# Minibinder variants against a Bacillota motility protein

The target is a motility protein from Bacillota, possibly a single domain of it.

Target sequence: MKKLPSSEILSISNLILMETTGLAMAKAGVNVITDEQLKAQAKSGITAGEMRIKGLQQFIIENNVIHQEDEGGSTYE

Starting binder sequence: SEEAAVKIFKMALSIFISVLKELLAATGDPEVESLLETAQDLMDIVSEDGITDESYVQLVDFHDKAHEKQIEFRASQ

Structure prediction before any mutation:
């Protein structure tokens, strides 16, 4: 089984970090902001961000992007 | 509480800034450098004023732009 190149793994990891930290910021602020239209947009953006993260997680599963146990001292699988 | 929300926001923003720094180092892209400066300015604004409707709008805008740049970088790999 071939692993993805290191640059691809780093790129995917950074995209996930960007999305998860962005989501954390959005969730931290959504109940502090006051404009109701902005709050509604923020809630929609949070849902969209959650969907993007789920998509990235599915990509990782399908491509073994984060497979720390793949070569953990054994060749079975 | 608002104080807890600000702490979480700032912690997440700090990690996001680190991701932008790594993206800038990998790309040399002046647009990424501009986004990094914006993120650092947002850290100062939130430290002084907390999370406001205006700072939330700034978050959404610069996150969308940073997301596009990360996708462009990944596509170039």
């Amino acid at each position: 089984m071939k692993k993805l190149p290191s640059s691809e793994i780093l790129s995917i990891s950074n995209l996930i970090l960007m999305e998860t930290t962005g989501l954390a910021m959005a969730k931290a602020g959504v109940n502090v902001i006051t404009d109701e239209q902005l709050k509604a947009q923020a809630k929609s953006g949070i849902t969209a961000g959650e969907m993007r993260i789920k998509g990235l997680q599915q990509f990782i599963i399908e491509n073994n992007v984060i497979h720390q146990e793949d070569e953990g001292g054994s060749t079975y699988e | 509480s608002e104080e807890a929300a600000v702490k979480i926001f700032k912690m997440a923003l700090s990690i996001f800034i680190s991701v932008l720094k790594e993206l800038l180092a990998a790309t040399g892209d002046p647009e990424v450098e501009s986004l990094l400066e914006t993120a650092q300015d947002l850290m100062d604004i939130v430290s002084e004023d907390g999370i406001t409707d205006e700072s939330y709008v700034q978050l959404v805008d610069f996150h969308d732009k940073a997301h596009e740049k990360q996708i462009e970088f990944r596509a170039s790999q």

All structures here are models, and the effects on binding estimated from them have not been tested experimentally.

## H67F

His67, in binder helix 3, lies against target Glu19 and hydrogen-bonds to it. Relative to the starting design, the first baseline, phenylalanine here is predicted to weaken binding. The new ring touches target Leu15, Glu19 and Arg52 but offers no hydrogen bond, probably leaving the carboxylate without a polar partner on the binder.

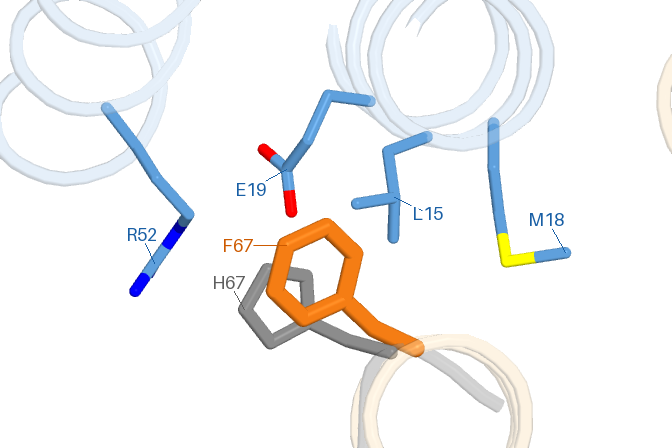
H67F, with the old side chain in gray, the new one in orange, and target Leu15, Met18, Glu19 and Arg52 in blue. Throughout, dashed lines are the polar contacts of just the one model drawn; a bond that most other predictions lack is treated as absent in the text.

## F9Y and I15A

In binder helix 1, Phe9 rests on target Met25 and Ala28, and Ile15 on target Thr21. Mutating both is predicted to be deleterious. Tyr9 adds a hydrogen bond to the target Met25 backbone, but Ala15 hardly reaches Thr21, and binder Tyr56 loses its hold on target Ala26. The lost packing may outweigh the new bond.

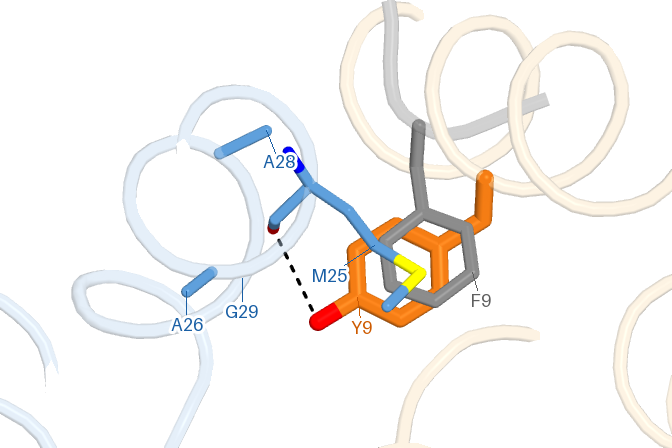
F9Y beside target Met25, Ala26, Ala28 and Gly29.

## L13M, D53Q and R74K

Binder Leu13, in helix 1, touches target Met25. In helix 3, Asp53 hydrogen-bonds to the target loop at Thr34 and Asp35, and Arg74 forms a salt bridge with target Glu8. The mutant is predicted to be strongly deleterious. It cannot be placed reliably on the target, so contacts cannot explain the result, although the longer Gln53 may fit the loop poorly.

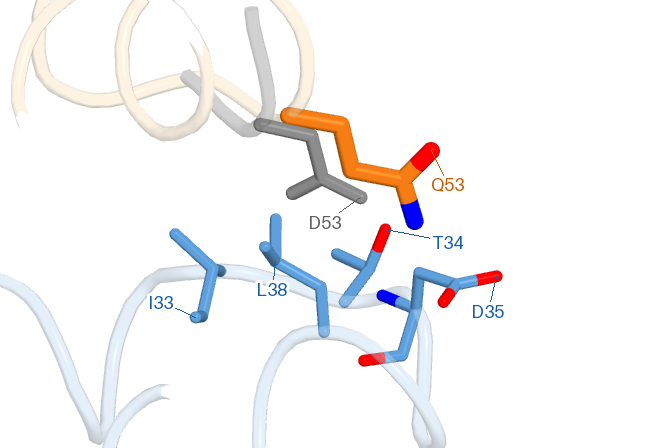
D53Q overlaid on the baseline pose, with target Ile33, Thr34, Asp35 and Leu38.

## E22S, D53R and Y56H

Alongside the loop-binding Asp53, this mutant alters binder Glu22, which hydrogen-bonds from helix 1 to target Asn14, and Tyr56, which sits among target Ala26, Gly29, Ile33 and Ala42. Predicted binding weakens greatly, and no dependable binding mode emerges. Changing two neighboring helix 3 contacts at once is a plausible cause.

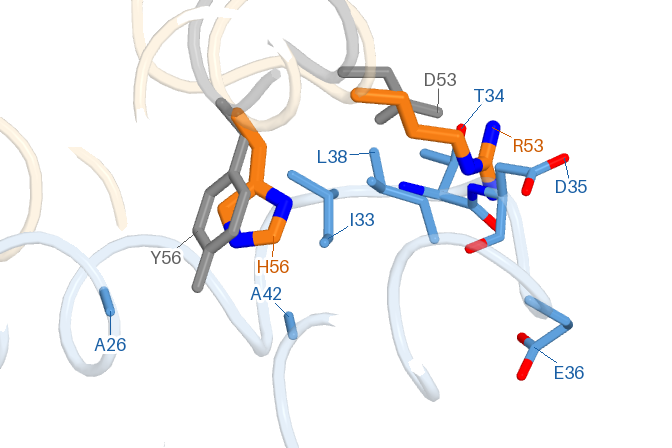
Y56H and D53R overlaid on the baseline pose, near target Ala26, Ile33, Thr34, Asp35 and Ala42.

## T52W and H67R

Thr52, in a binder loop, only grazes target Ile33, while binder His67 hydrogen-bonds to target Glu19. The pair is predicted to be highly deleterious. The binder's position becomes uncertain, and this mutant alone cannot show which mutation is responsible.

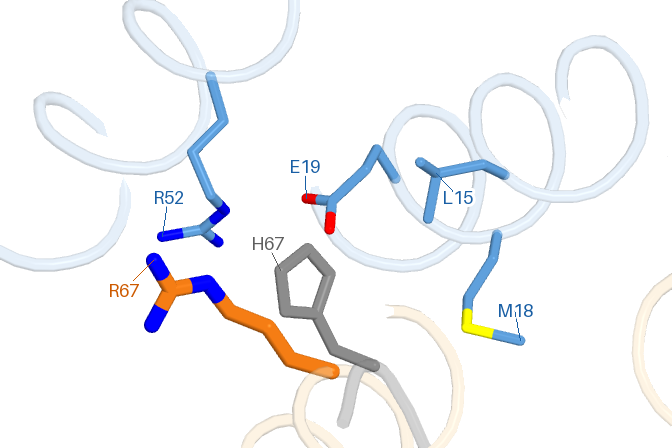
H67R overlaid on the baseline pose, with target Leu15, Met18, Glu19 and Arg52.

## Q70Y

Gln70, in binder helix 3, lies across target Leu15 and Met18. With tyrosine, the modelled interface deteriorates. Tyr70 keeps both contacts and also reaches target Asn14, so the contacts give no clear reason; a rigid ring may suit this site less well than a flexible chain.

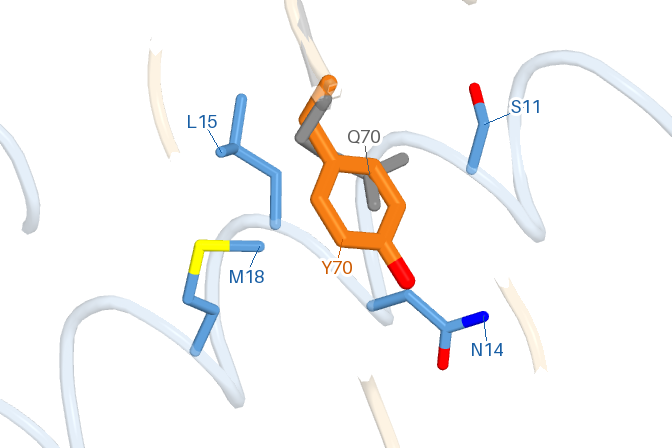
Q70Y among target Ser11, Asn14, Leu15 and Met18.

## I8V and L20Y

On binder helix 1, Ile8 contacts target Ala28, and Leu20 just brushes target Met18. These mutations are predicted to weaken binding substantially. Val8 touches target Ala24 and Ala28, and Tyr20 meets Met18, but binder Glu22 loses its bond to target Asn14. The bulky tyrosine might shift the helix, though its effect is not isolated.

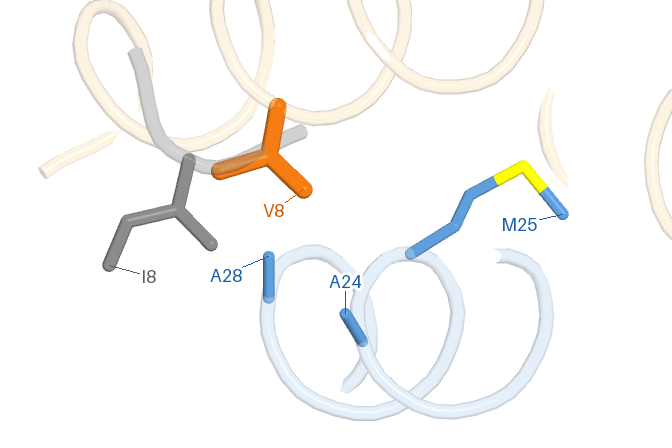
I8V facing target Ala24, Met25 and Ala28.

## F73S

Near the end of binder helix 3, Phe73 leans on target Ser11. Serine is predicted to be strongly deleterious. It makes no persistent target contact, and the bond from binder Glu22 to target Asn14 again disappears. The large ring may help support this end of the binder.

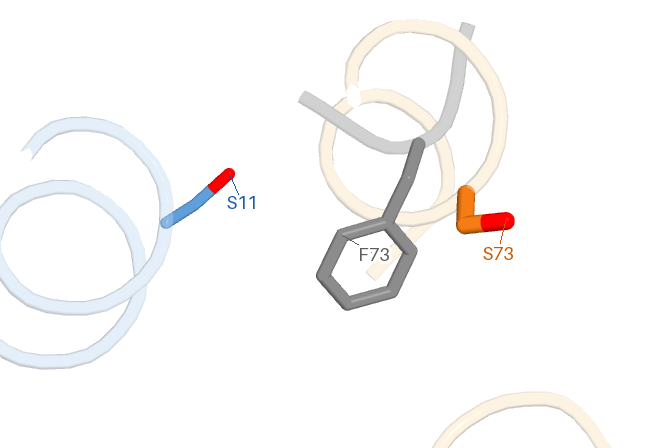
F73S opposite target Ser11.

## F16L, V19Q and H63F

All three binder positions surround target Met18. From helix 1, Phe16 also touches target Thr21 and Met25, and Val19 touches target Asn14 and Leu17. From helix 3, His63 hydrogen-bonds to the Met18 backbone. The combination is predicted to be beneficial and replaces the starting design as the baseline.

Leu16 retains the phenylalanine's partners, Gln19 hydrogen-bonds to the target Asn14 backbone, and Phe63 covers target Met18 and Gly22. Because glycine has no side chain, it probably leaves a shallow hollow suited to a nonpolar ring. Binder Glu22 loses its bond to Asn14 here too, so that bond appears dispensable. No single mutation can be credited with the gain.

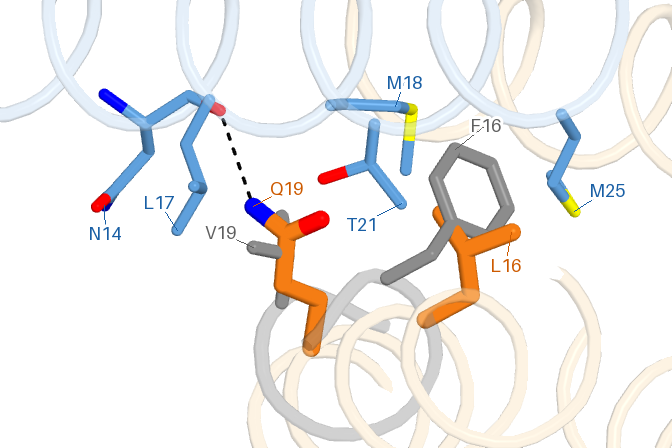
F16L and V19Q with target Asn14, Leu17, Met18, Thr21 and Met25.

## F63R

The baseline's Phe63 lies over target Met18 and Gly22. Arginine in its place is predicted to weaken binding. Arg63 keeps the Gly22 contact, loses Met18 and approaches target Arg52. Reduced nonpolar packing and repulsion between positive charges probably both contribute.

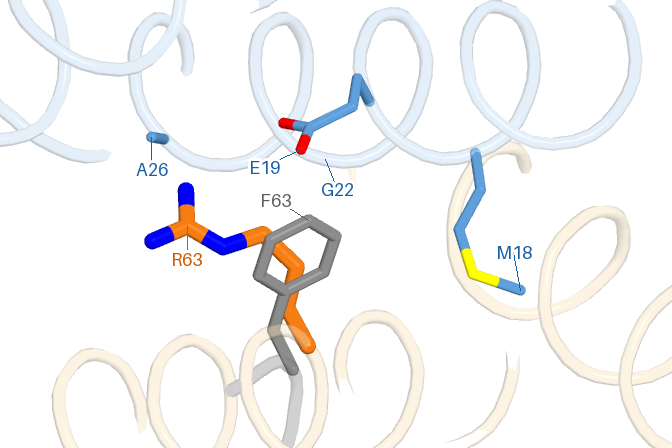
F63R near target Met18, Glu19, Gly22 and Ala26.

## F9H, L13K and H67D

Binder Phe9 covers target Met25, Ala28 and Gly29, Leu13 skims Met25, and His67 hydrogen-bonds to target Glu19. The modelled interface deteriorates sharply. His9 scarcely meets Met25, Lys13 has no stable partner, and Asp67 puts a negative charge beside Glu19. Lost hydrophobic contact and charge repulsion are both likely costs.

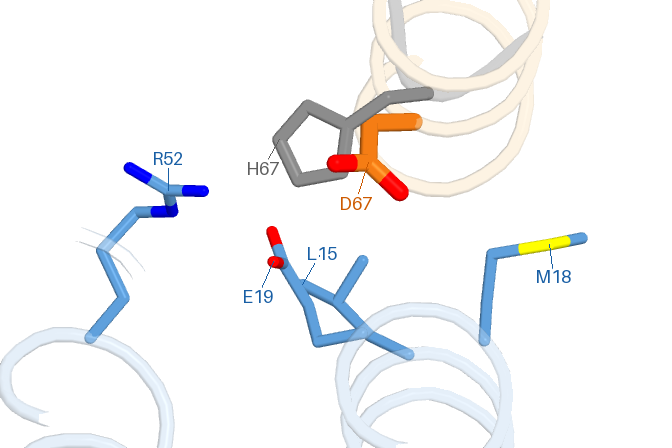
H67D beside target Leu15, Met18, Glu19 and Arg52.

## L13R, I15T and D53E

Binder Leu13 is at the edge of target Met25, Ile15 contacts target Leu17 and Thr21, and Asp53 binds the target loop. A large loss of affinity is predicted. Neither Arg13 nor Thr15 holds a target contact, and binder Phe9 separates from target Met25 and Ala28. Glu53 keeps the backbone hydrogen bonds but loses the one to the target Thr34 side chain. A more polar helix 1 and an overlong acid may each contribute.

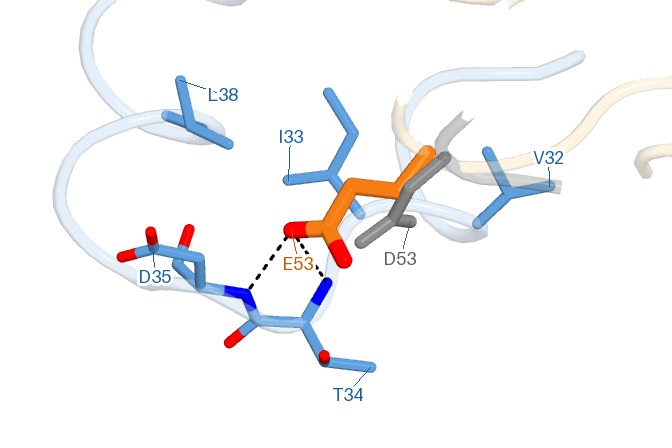
D53E with target Val32, Ile33, Thr34, Asp35 and Leu38.

## H67R

In the baseline, His67 touches target Met18 and hydrogen-bonds to target Glu19. Arginine alone is predicted to strengthen binding, and it is carried forward. Arg67 forms a salt bridge with Glu19, which apparently outweighs its proximity to target Arg52. Binder Tyr56 also regains a hydrogen bond to the target Ala26 backbone. The earlier result with T52W may therefore reflect the tryptophan, or the different residues then at binder positions 16, 19 and 63.

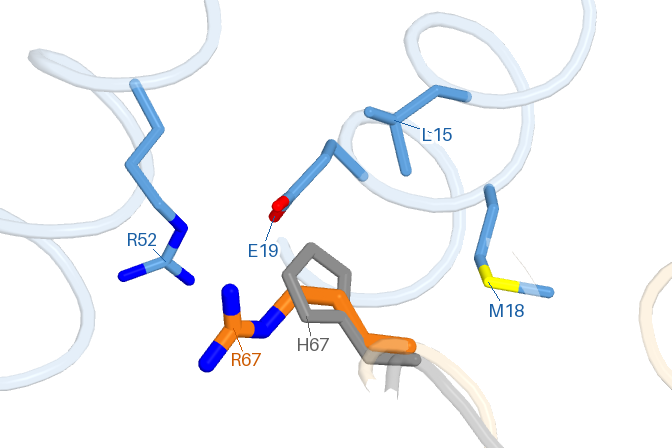
H67R among target Leu15, Met18, Glu19 and Arg52.

## A5L, Y56F and A66W

Ala5, in binder helix 1, touches target Ala28. In helix 3, Tyr56 bonds to the target Ala26 backbone, and Ala66 lightly meets target Met18. Together, the mutations are predicted to be strongly deleterious. Leu5 extends to target Gly29 and Val32, and Trp66 rests on Met18, but Phe56 lacks the bonding hydroxyl, and binder Ile8 and Phe9 leave Ala28. The added bulk may displace existing packing.

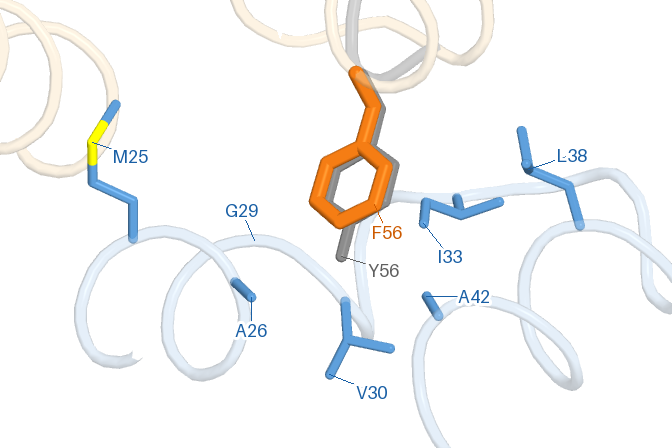
Y56F with target Ala26, Gly29, Ile33, Leu38 and Ala42.

## Q19N, S55T and Q70L

Binder Gln19 bonds to the target Asn14 backbone, Gln70 touches target Leu15 and Met18, and Ser55, in helix 3, has no regular target partner. Predicted binding falls markedly. The shorter Asn19 loses the hydrogen bond, Leu70 retains only Met18, and Thr55 remains uninvolved. Binder Arg74 also loses its salt bridge. Insufficient reach at positions 19 and 70 is a plausible explanation.

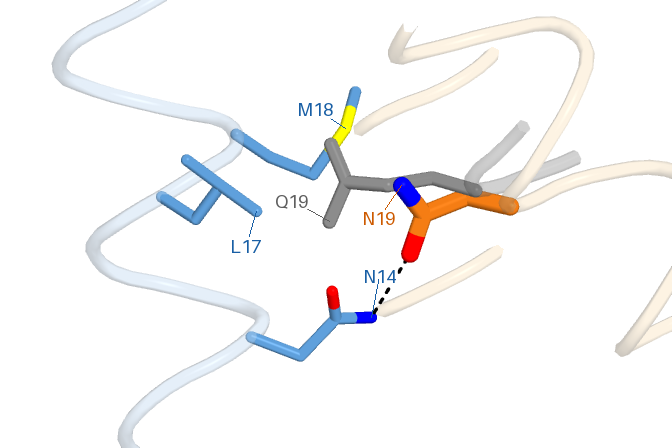
Q19N facing target Asn14, Leu17 and Met18.

## D53N

Binder Asp53 hydrogen-bonds to the backbone of target Thr34 and Asp35 and to the Thr34 side chain. Asparagine is predicted to be neutral, and the baseline keeps aspartate. Asn53 preserves these bonds, suggesting that length and hydrogen-bond geometry matter more here than charge.

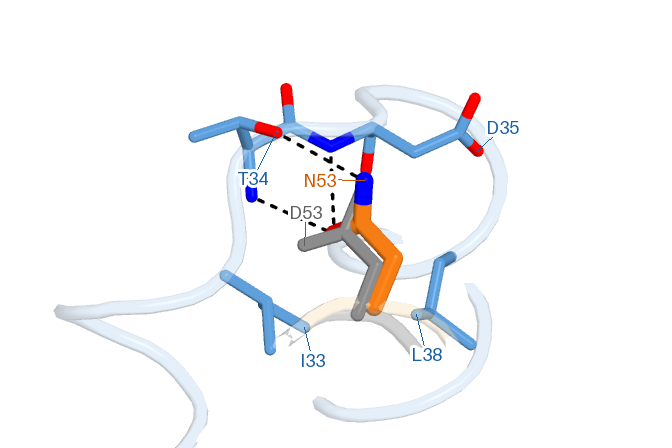
D53N beside target Ile33, Thr34, Asp35 and Leu38.

## Q70R and R74M

Binder Gln70 contacts target Leu15 and Met18, while Arg74 pairs with target Glu8 and touches Ser11 and Ile12. The modelled interface improves, and this mutant becomes the baseline. Arg70 keeps the glutamine's contacts. Met74 gives up the salt bridge but covers target Leu15 as well as Ser11 and Ile12. Nonpolar packing may be worth more here than the ion pair, although neither mutation is tested alone.

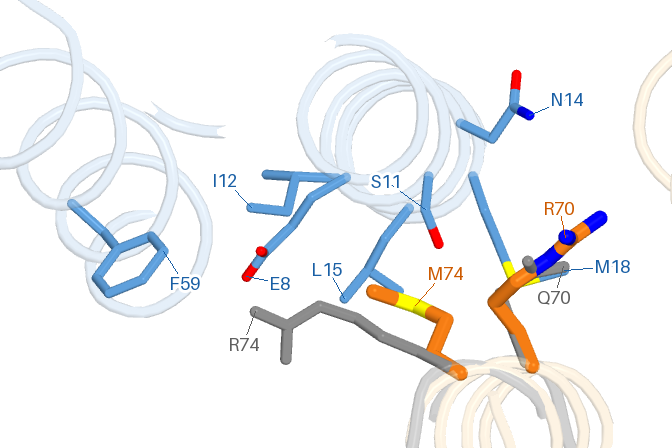
R74M and Q70R with target Glu8, Ser11, Ile12, Leu15 and Met18.

## F9H, Y56A and F63Y

Three binder rings change: Phe9 on target Met25, Ala28 and Gly29; Tyr56 among target Ala26, Gly29, Ile33 and Ala42; and Phe63 on target Met18, Glu19 and Gly22. The mutant is predicted to weaken binding severely, and its model gives no trustworthy arrangement. Removing the Tyr56 ring while making the other two more polar probably sacrifices much of the hydrophobic interface.

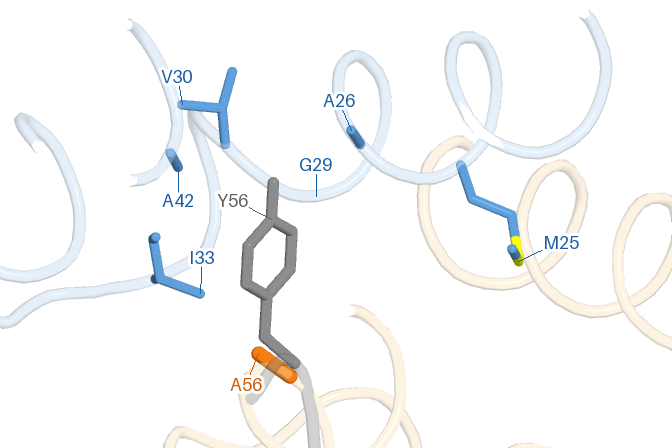
Y56A overlaid on the baseline pose, with target Ala26, Gly29, Ile33 and Ala42.

## E2M, D53S and Y56I

Glu2, in binder helix 1, touches target Val32, while Asp53 bonds to the target loop and Tyr56 to the target Ala26 backbone. This set is predicted to be deleterious. Met2 still meets Val32, but Ser53 loses the loop hydrogen bonds, and Ile56 contacts only target Ile33 and Leu38. Both helix 3 replacements seem too short to reproduce the original interactions.

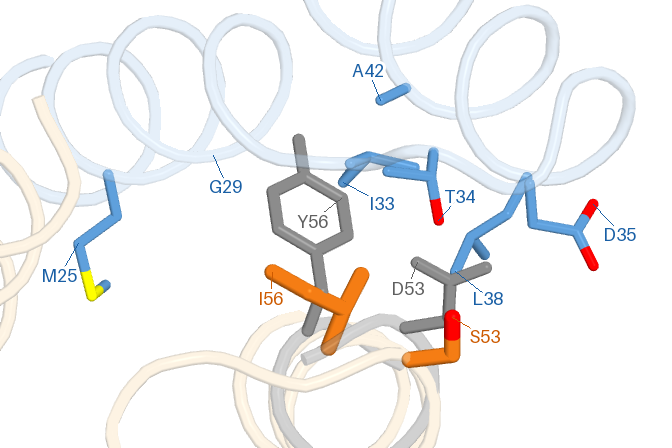
Y56I and D53S near target Gly29, Ile33, Thr34, Asp35 and Leu38.

## The design with F16L, V19Q, H63F, H67R, Q70R and R74M

The best design in the series carries these six mutations. It is predicted to bind far better than the starting design, and its interface is modelled with confidence.

Final binder sequence: SEEAAVKIFKMALSILISQLKELLAATGDPEVESLLETAQDLMDIVSEDGITDESYVQLVDFFDKAREKRIEFMASQ

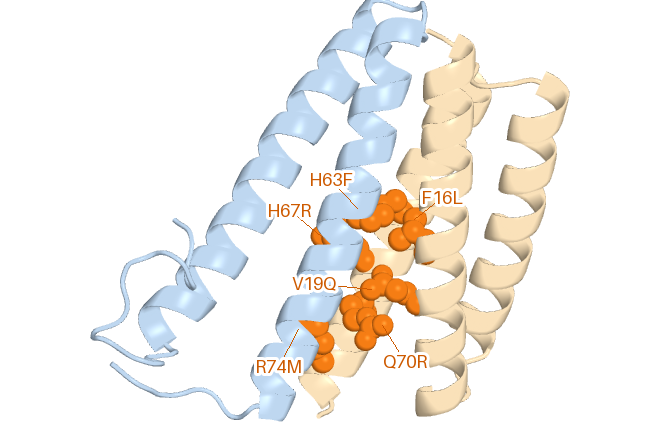
The whole final complex, with the target in pale blue, the binder in pale orange and side chains that differ from the start as orange spheres.

## What the predictions favor

The predictions favor a largely nonpolar face, built from binder helices 1 and 3, along the target helix. On helix 1, Ile8, Phe9, Ile15 and Leu16 cover the target from Leu17 to Gly29. On helix 3, Tyr56 lays a ring among small target residues and bonds to the Ala26 backbone, Phe63 covers target Met18 and Gly22, and the long, flexible Arg70 and Met74 meet target Leu15.

Polar binder residues are favored where they have a specific partner. Gln19 reaches the target Asn14 backbone, Arg67 pairs with target Glu19, and either aspartate or asparagine at position 53 fits the target loop at Thr34 and Asp35.

Single mutations argue against arginine at binder position 63, phenylalanine at 67, tyrosine at 70 and serine at 73, although Phe73 is not among the final design's direct contacts. With less certainty, the combined mutants argue against an acid at 67, shorter side chains at 19 or 56, a change of length at 53, polar replacements on the nonpolar face of helix 1, and large rings at the peripheral positions 20, 52 and 66.